# Reshaping a nanobody's interface with a bacterial toxin

The starting design was a nanobody modelled with all three CDR loops against a bacterial toxin, or possibly one domain of it.

Target sequence: MIEYEWDEAKRLSNLADHKLDFVDAWRVYEATDKVTHKSLYPHEERWVDLAEVEAVVLLLVYTMRGEAVRCISFRRAKRGRERNLYDGQDG

Starting design: QWQLVESGGGLVQAGGSLRLSCTASGFTSSLPLMAWYRQTAGNEREWVAFIYRDTIIEYAKSVKGRFTISRDNAKNTVYLQMNSLKPEDTAVYYCATMEVDLERGTVKFYWGQGTPVTVSS

Structure prediction before any mutation:
């Protein structure tokens, strides 16, 4: 069983800033065609998943807490570098 | 207390059809996700189809065009119409839903007991 978790204040700020809800993070994490990269974050291992959801490439930043996915940021992939990560163009 | 009860499985010849049902009970709110997973012997469960937030319908590539998911909100029931069945569709089929707890900040997925489907050649 996959569990997702988050800080509720962060969910609300992410929703306000990006119009995406951590409740929907499973749409990216469980996507069969997702692309995963390790994030360069000095305090913990973080992962970045990119997947197309409803014709939009979304980006989920998370860390693993045991078997649970702890959501950190959830937003649209930016043009350029992030989109190239999804498309397989690392430059 | 919530329950997910699957039915409609059985033995069918290749090319045949089955309709699976799953009835949810004991929930106090609407269910944003109703999904079907399946599991073959020696493998992990795999996603088959889902309806999310009443408007989003998705299918695994291996079943798209052959399976149709639908939902009857008045009966809290989700259906999987499986047409043009192949031996590789043989599996135990599980109904799934999600629980959202905004005070704890969690989402958990739950599965029913499963209904076996066997497709013979």
């Amino acid at each position: 069983m996959i569990e997702y978790e988050w800080d509720e204040a962060k969910r609300l700020s992410n929703l306000a800033d990006h119009k995406l809800d951590f409740v929907d993070a499973w749409r990216v994490y469980e996507a069969t065609d997702k692309v995963t990269h390790k994030s360069l974050y000095p305090h913990e291992e973080r992962w970045v998943d990119l997947a197309e959801v409803e014709a939009v490439v979304l980006l989920l930043v998370y860390t693993m807490r045991g078997e649970a996915v702890r959501c950190i940021s959830f937003r649209r992939a930016k043009r350029g570098r992030e989109r190239n990560l999804y498309d397989g163009q690392d430059g | 207390q919530w329950q997910l009860v699957e039915s409609g499985g059985g033995l069918v010849q290749a090319g045949g059809s089955l309709r699976l049902s799953c009835t949810a009970s004991g929930f106090t709110s609407s269910l944003p996700l109703m999904a079907w997973y399946r599991q073959t012997a020696g493998n992990e469960r795999e996603w088959v189809a889902f309806i999310y937030r009443d408007t989003i319908i998705e299918y695994a590539k291996s079943v798209k065009g052959r399976f149709t998911i639908s939902r009857d909100n008045a009966k809290n029931t989700v259906y999987l119409q499986m047409n043009s069945l192949k031996p590789e569709d043989t599996a135990v089929y599980y109904c799934a839903t999600m629980e959202v707890d905004l005070e704890r900040g969690t989402v958990k997925f739950y599965w029913g007991q499963g209904t076996p489907v066997t497709v013979s050649s």

All structures and binding outcomes here were predicted rather than measured. Numbering runs sequentially along each chain, without an antibody scheme.

The binder's Leu33, Phe50, Tyr52, Met98 and Phe109 gathered around the toxin's Trp26. Nearby, Arg53 and Glu58 of CDR2 formed salt bridges with target Asp24 and Arg27, respectively. CDR3 ran along the toxin's N-terminal stretch, where binder Gly105 and Val107 made backbone hydrogen bonds to Trp6 and Tyr4. Each design below was built on the current lead, initially this nanobody, and compared with it.

## F50I, Y52A and R53M

Three CDR2 residues changed together. Phe50 and Tyr52 had rested against target Trp26, Tyr52 also touched Arg27 and hydrogen-bonded to Asp24, and Arg53 paired with that same aspartate. The design scored far below the current lead and had no reliable pose. Removing two rings and a charge probably stripped away both packing and polar anchoring.

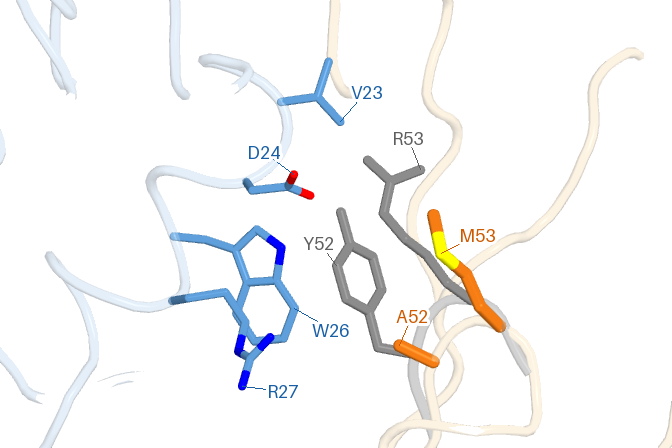
Y52A and R53M overlaid on the earlier pose near target Asp24, Trp26 and Arg27, with old side chains gray, new ones orange and target residues blue. Dashes in these pictures mark polar contacts in a single prediction; the text goes by what most predictions agree on, which may be fewer bonds.

## K108R

Lys108 in CDR3 had formed a salt bridge with target Glu3. With arginine there, the ranking was essentially unchanged, and the current lead stayed. Arginine kept both the packing and the bridge, as expected of another long, positive side chain.

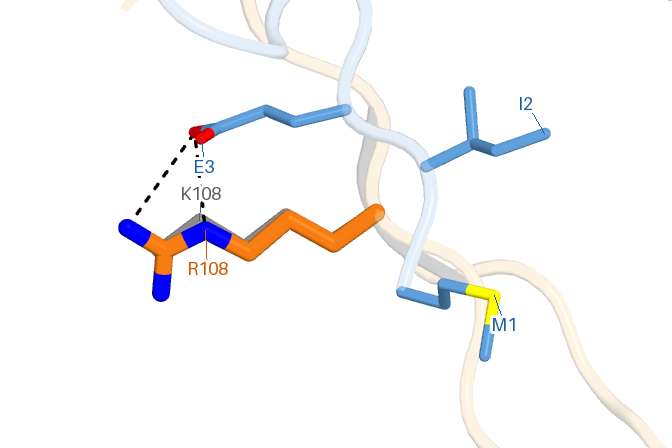
K108R beside target Met1, Ile2 and Glu3.

## L33Q and T106N

Leu33 in CDR1 had touched target Trp26, and Thr106 in CDR3 lay against Glu5. The pair was predicted to bind much worse, and the binder could not be placed with confidence. A polar amide may have been a poor neighbour for the tryptophan ring, although either replacement could have been responsible.

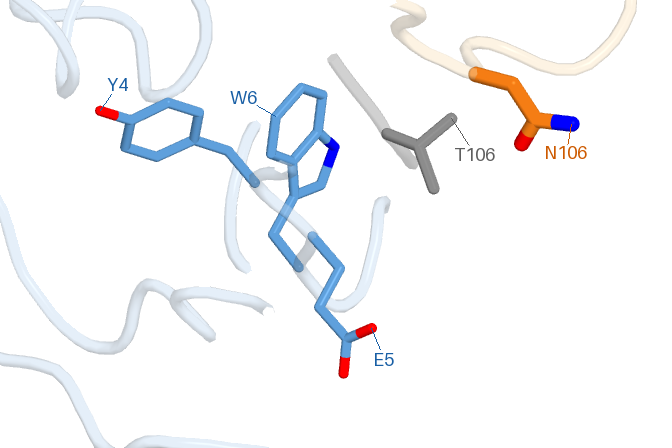
T106N overlaid on the earlier pose near target Tyr4, Glu5 and Trp6.

## G105V and V107W

Binder Gly105 and Val107 supplied the backbone bonds to the toxin, with the valine side chain nestled among target Tyr4, Trp6 and Val23. This design ranked far lower. No dependable pose emerged, but the added bulk plausibly kept the two backbones from pairing.

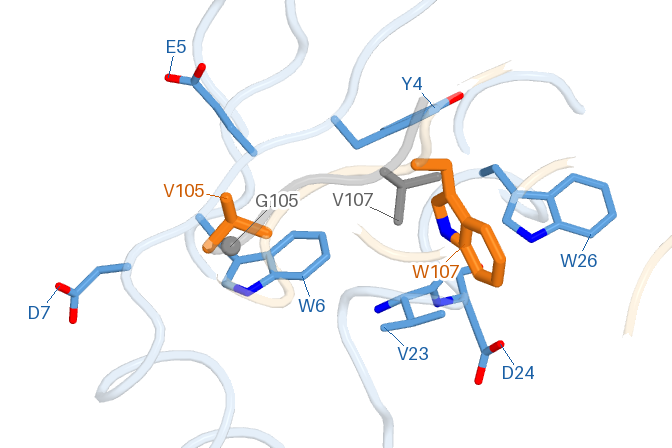
V107W and G105V overlaid on the earlier pose near target Tyr4, Trp6 and Val23.

## S29K, M98F and V107I

Binder Ser29 had no steady contact, Met98 leaned on target Trp26, and Val107 met Tyr4, Trp6 and Val23. The modelled interaction became much weaker, leaving the pose uncertain. All three side chains grew, so crowding was possible, but no single replacement could be blamed.

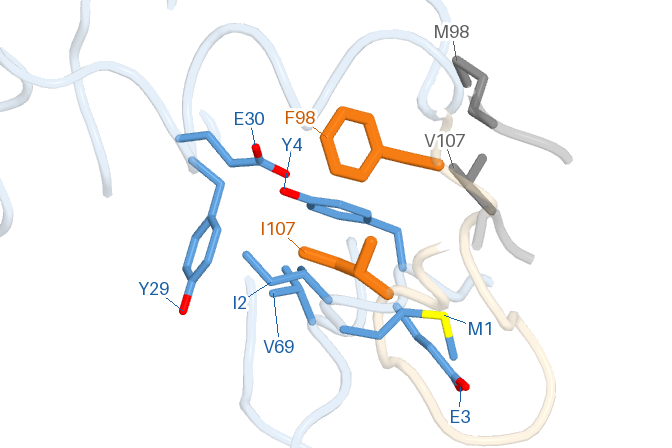
V107I and M98F overlaid on the earlier pose, with target residues including Tyr4, Tyr29 and Glu30.

## G105M and T106M

Binder Gly105 had bonded to the backbone of target Trp6, while Thr106 touched Glu5. Two methionines scored about level with the current lead and were not kept. Met105 preserved the hydrogen bond and added packing against Trp6 and Glu8, and Met106 reached Glu3 as well as Glu5. However, binder Leu102 lost contact with target Arg11, perhaps cancelling those gains.

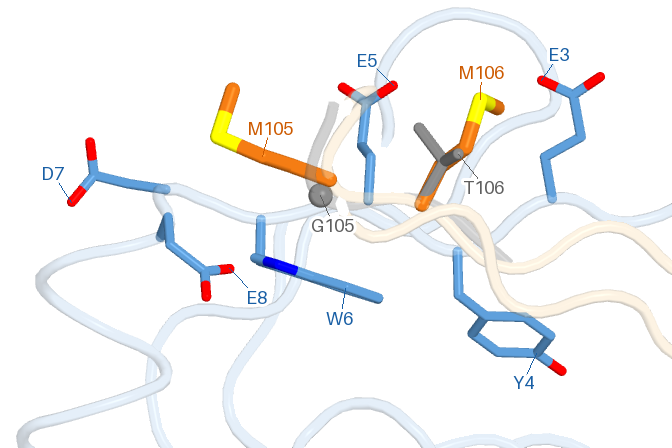
G105M and T106M along target Glu3 through Glu8.

## M98F

Binder Met98, which lay against target Trp26, was now replaced alone. The design ranked far below the current lead, with no trustworthy pose. In these surroundings, a rigid ring may have fitted less easily than a flexible methionine.

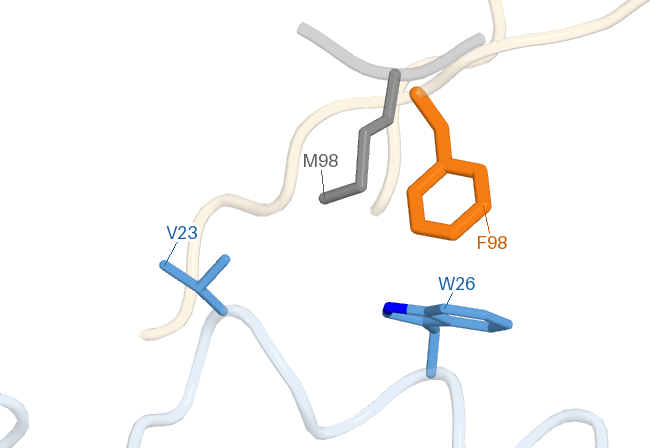
M98F overlaid on the earlier pose near target Val23 and Trp26.

## F109L

Phe109 in CDR3 had spanned target Tyr4 and Trp26. Leucine was predicted to bind far worse, and no clear binding arrangement remained. Since leucine is also hydrophobic, the position seemed to need the size or flat shape of the phenyl ring.

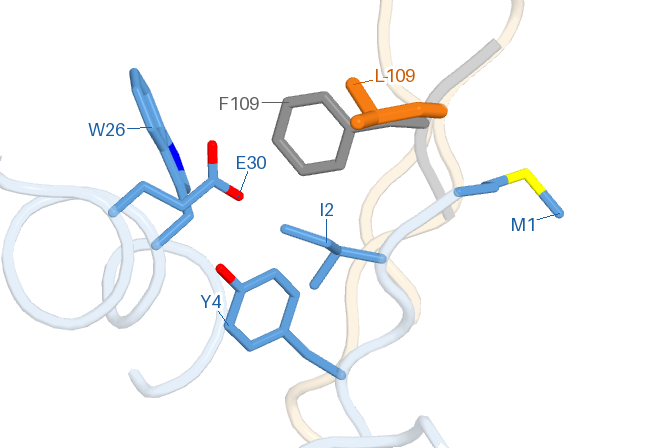
F109L overlaid on the earlier pose near target Tyr4 and Trp26.

## R53Q, R104K and G105L

Binder Arg53 had paired with target Asp24, Arg104 only grazed Trp6, and Gly105 bonded to the Trp6 backbone. Together the replacements scored far lower and gave no reliable pose. Losing the salt bridge and crowding the backbone pairing were both plausible causes.

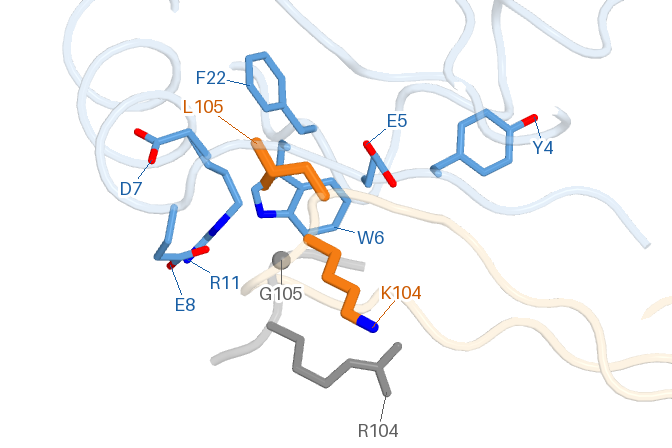
G105L and R104K overlaid on the earlier pose near target Trp6, Glu8 and Arg11.

## Y52W, R53K and T106I

Binder Tyr52 had contacted target Asp24, Trp26 and Arg27, Arg53 bridged to Asp24, and Thr106 touched Glu5. The modelled interaction weakened sharply, and the binder's placement became doubtful. CDR2 still offered an aromatic ring and a positive charge, so exact geometry may have mattered, though Ile106 could also have contributed.

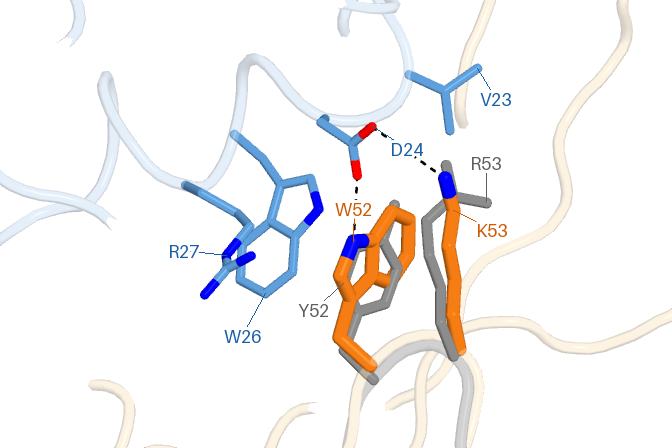
Y52W and R53K near target Val23, Asp24, Trp26 and Arg27.

## G105L

This replacement changed only binder Gly105, the backbone partner of target Trp6. It ranked much lower. Leucine touched Trp6 and Glu8, but the hydrogen bond disappeared, as did the contact between binder Leu102 and target Arg11. The level-scoring methionine design had also lost Arg11 while keeping the bond, which suggested that the bond was the more important loss.

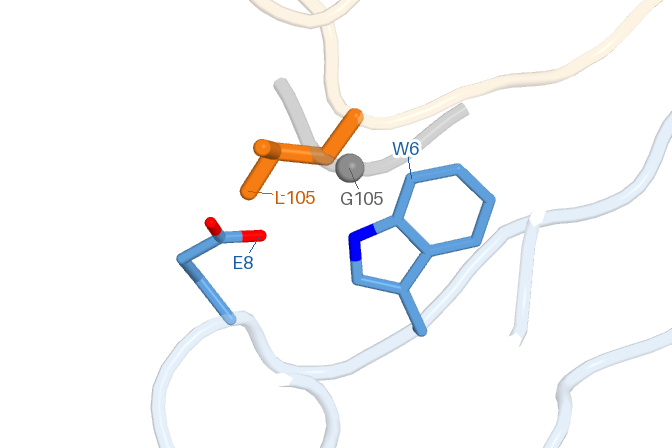
G105L beside target Trp6 and Glu8.

## D54G and K108T

Asp54 in CDR2 had no steady contact, whereas Lys108 formed the salt bridge to target Glu3. This design scored above the current lead and took its place, carrying both replacements forward.

Gly54 made no steady contact either, and Thr108 merely brushed target Ile2 and Glu3, so the contacts did not explain the gain. Glycine might have relaxed CDR2 or removed an unhelpful negative charge near an acidic surface, but its effect was not isolated.

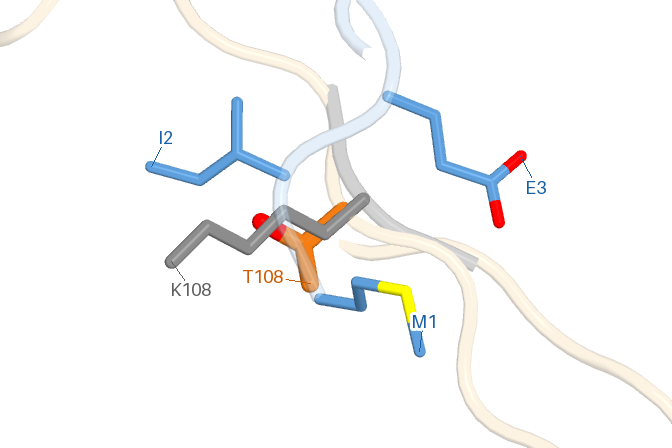
K108T beside target Met1, Ile2 and Glu3.

## M98T, G105V and F109W

In the new lead, binder Met98 touched target Trp26 and Gly105 bonded to Trp6. Phe109 contacted Tyr4 and Trp26 and made a backbone hydrogen bond with Met1. The triple replacement was predicted to bind far worse, without a settled pose. It may have disturbed both the aromatic packing and the backbone pairing.

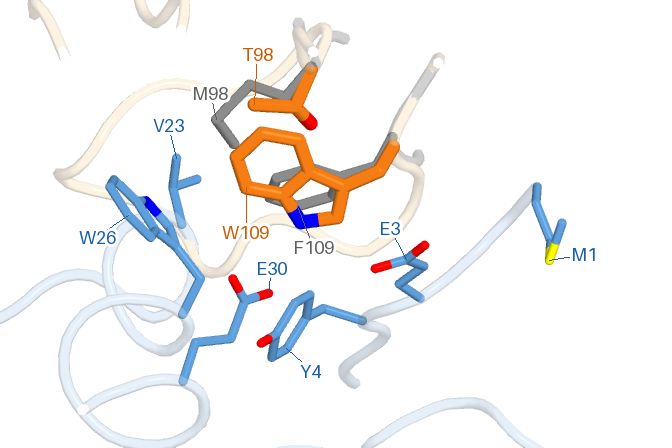
F109W and M98T overlaid on the earlier pose near target Tyr4, Val23 and Trp26.

## R104E and F109E

Binder Arg104 had lightly touched target Trp6, while Phe109 sat against Tyr4 and Trp26. With two glutamates, the design ranked far lower and could not be placed reliably. A carboxylate was probably costly among aromatic rings, and the toxin's acidic N-terminal stretch may have repelled the added charge.

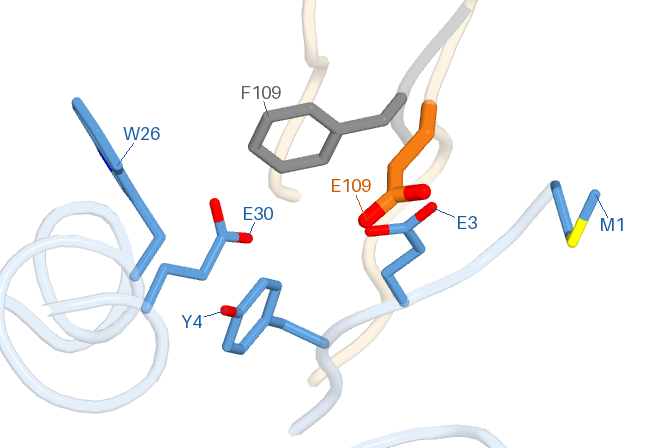
F109E overlaid on the earlier pose near target Glu3, Tyr4, Trp26 and Glu30.

## M98F, V107I and T108R

Binder Met98 had touched target Trp26, Val107 sat among Tyr4, Trp6 and Val23, and Thr108 skimmed Ile2 and Glu3. The modelled interaction got stronger, and this design became the current lead.

Phe98 and Ile107 kept their predecessors' contacts, including the backbone bond to Tyr4, and Arg108 restored the Glu3 salt bridge. Elsewhere, binder Trp47 gained contact with target Glu30, and binder Val100 with Trp6.

M98F had earlier scored far lower, both alone and alongside S29K and V107I. Its effect therefore seemed to depend on context, with Gly54 or Arg108 perhaps allowing a fit that accommodated the larger side chains.

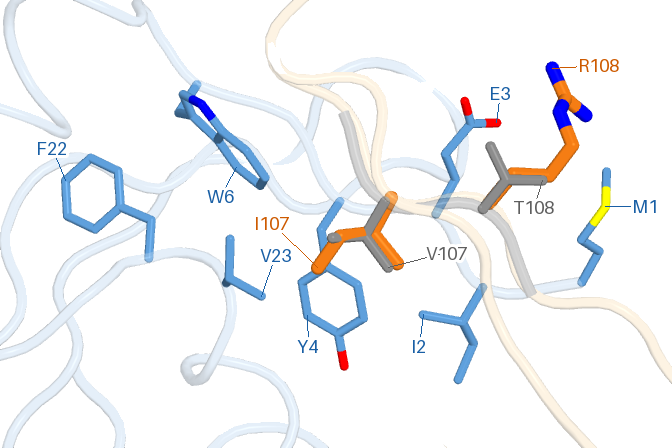
V107I and T108R near target Glu3, Tyr4, Trp6 and Val23.

## T106E and F109L

Binder Thr106 lay against target Glu5, and Phe109 now rested on Tyr4. Replacing both scored far below the current lead, with no dependable pose. This echoed the result for F109L alone, and placing a glutamate beside Glu5 may have added repulsion.

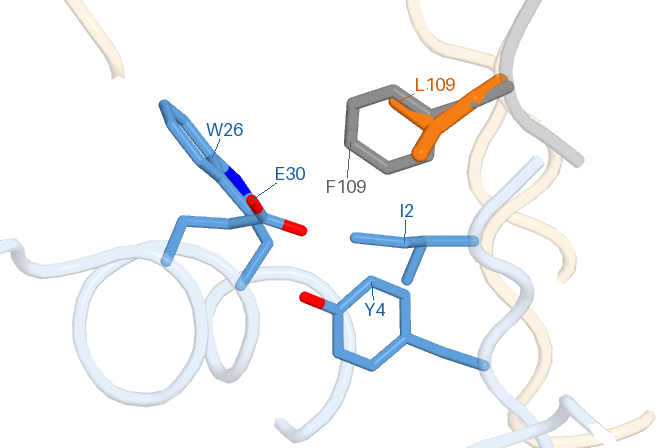
F109L overlaid on the earlier pose near target Ile2, Tyr4 and Trp26.

## R104K and F109Y

Binder Arg104 had a glancing contact with target Trp6, and Phe109 leaned on Tyr4. Predicted binding became much worse, and the pose was uncertain. Position 109 may have had no room even for an added hydroxyl, although the lysine's contribution could not be separated.

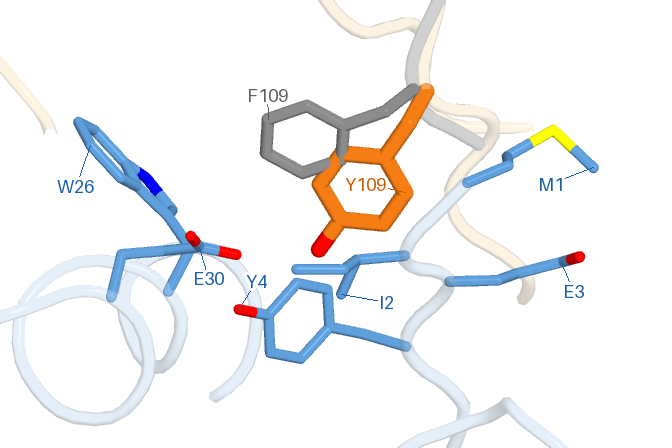
F109Y overlaid on the earlier pose near target Tyr4, Trp26 and Glu30.

## Y52A, I56D and F98T

Binder Tyr52 had engaged target Asp24, Trp26 and Arg27, Ile56 grazed Arg27 and Glu54, and Phe98 lay against Trp26. The design ranked far lower and lacked a convincing pose. Taking two rings away from Trp26 was a likely cause, possibly compounded by a new negative charge near target Glu54.

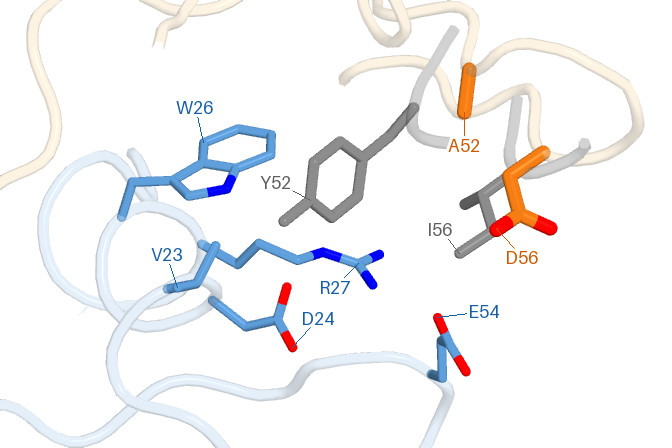
Y52A and I56D overlaid on the earlier pose near target Asp24, Trp26, Arg27 and Glu54.

## D101N

Asp101 in CDR3 had no steady contact with the toxin. The asparagine design was predicted to bind better and became the current lead. Asn101 had no steady partner either, so direct contacts offered no explanation. Removing a negative charge may have eased repulsion from the acidic toxin or altered the loop's preferred shape.

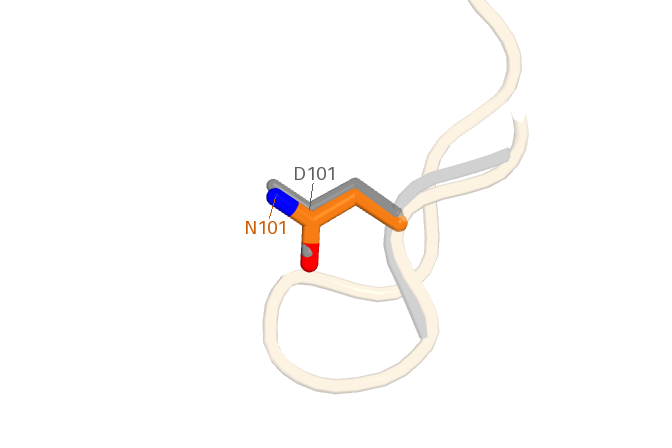
D101N, with no target residue close enough to be drawn.

## The final design

The D101N design was the best overall and ranked far above the start, with a confidently predicted interface. Its net replacements were D54G, M98F, D101N, V107I and K108R.

Final sequence: QWQLVESGGGLVQAGGSLRLSCTASGFTSSLPLMAWYRQTAGNEREWVAFIYRGTIIEYAKSVKGRFTISRDNAKNTVYLQMNSLKPEDTAVYYCATFEVNLERGTIRFYWGQGTPVTVSS

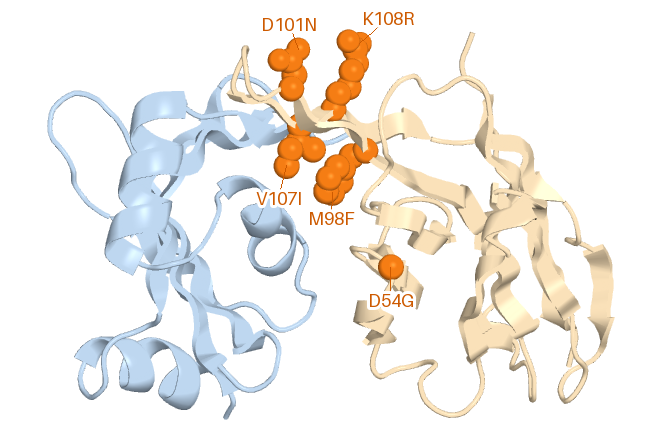
The final complex, with the target pale blue, the binder pale orange and side chains that differ from the start as orange spheres.

## What the predictions favored

Around target Trp26, the predictions favored hydrophobic and aromatic side chains: binder Leu33, Phe50, Tyr52 and either methionine or phenylalanine at 98, depending on the surrounding sequence. Polar contacts bordered this patch, with binder Tyr52 and Arg53 holding Asp24, Glu58 pairing with Arg27, and framework Trp47 bonding to the Glu30 backbone. Evidence for positions 33, 50, 52 and 53 came only from combined replacements.

Along CDR3, they favored intact backbone bonds from positions 105 and 107 to target Trp6 and Tyr4. Glycine suited 105, though methionine was tolerated alongside Met106. Valine or isoleucine suited 107, and every design that replaced Phe109 ranked far lower. Position 108 was more forgiving, and its salt bridge was not among the final model's contacts.

The changes to avoid were those that removed rings around Trp26, disrupted the backbone pairing or put acidic residues at the interface. Two improvements removed an aspartate with no steady target contact, suggesting that the predictions also favored less negative charge just outside the binding surface.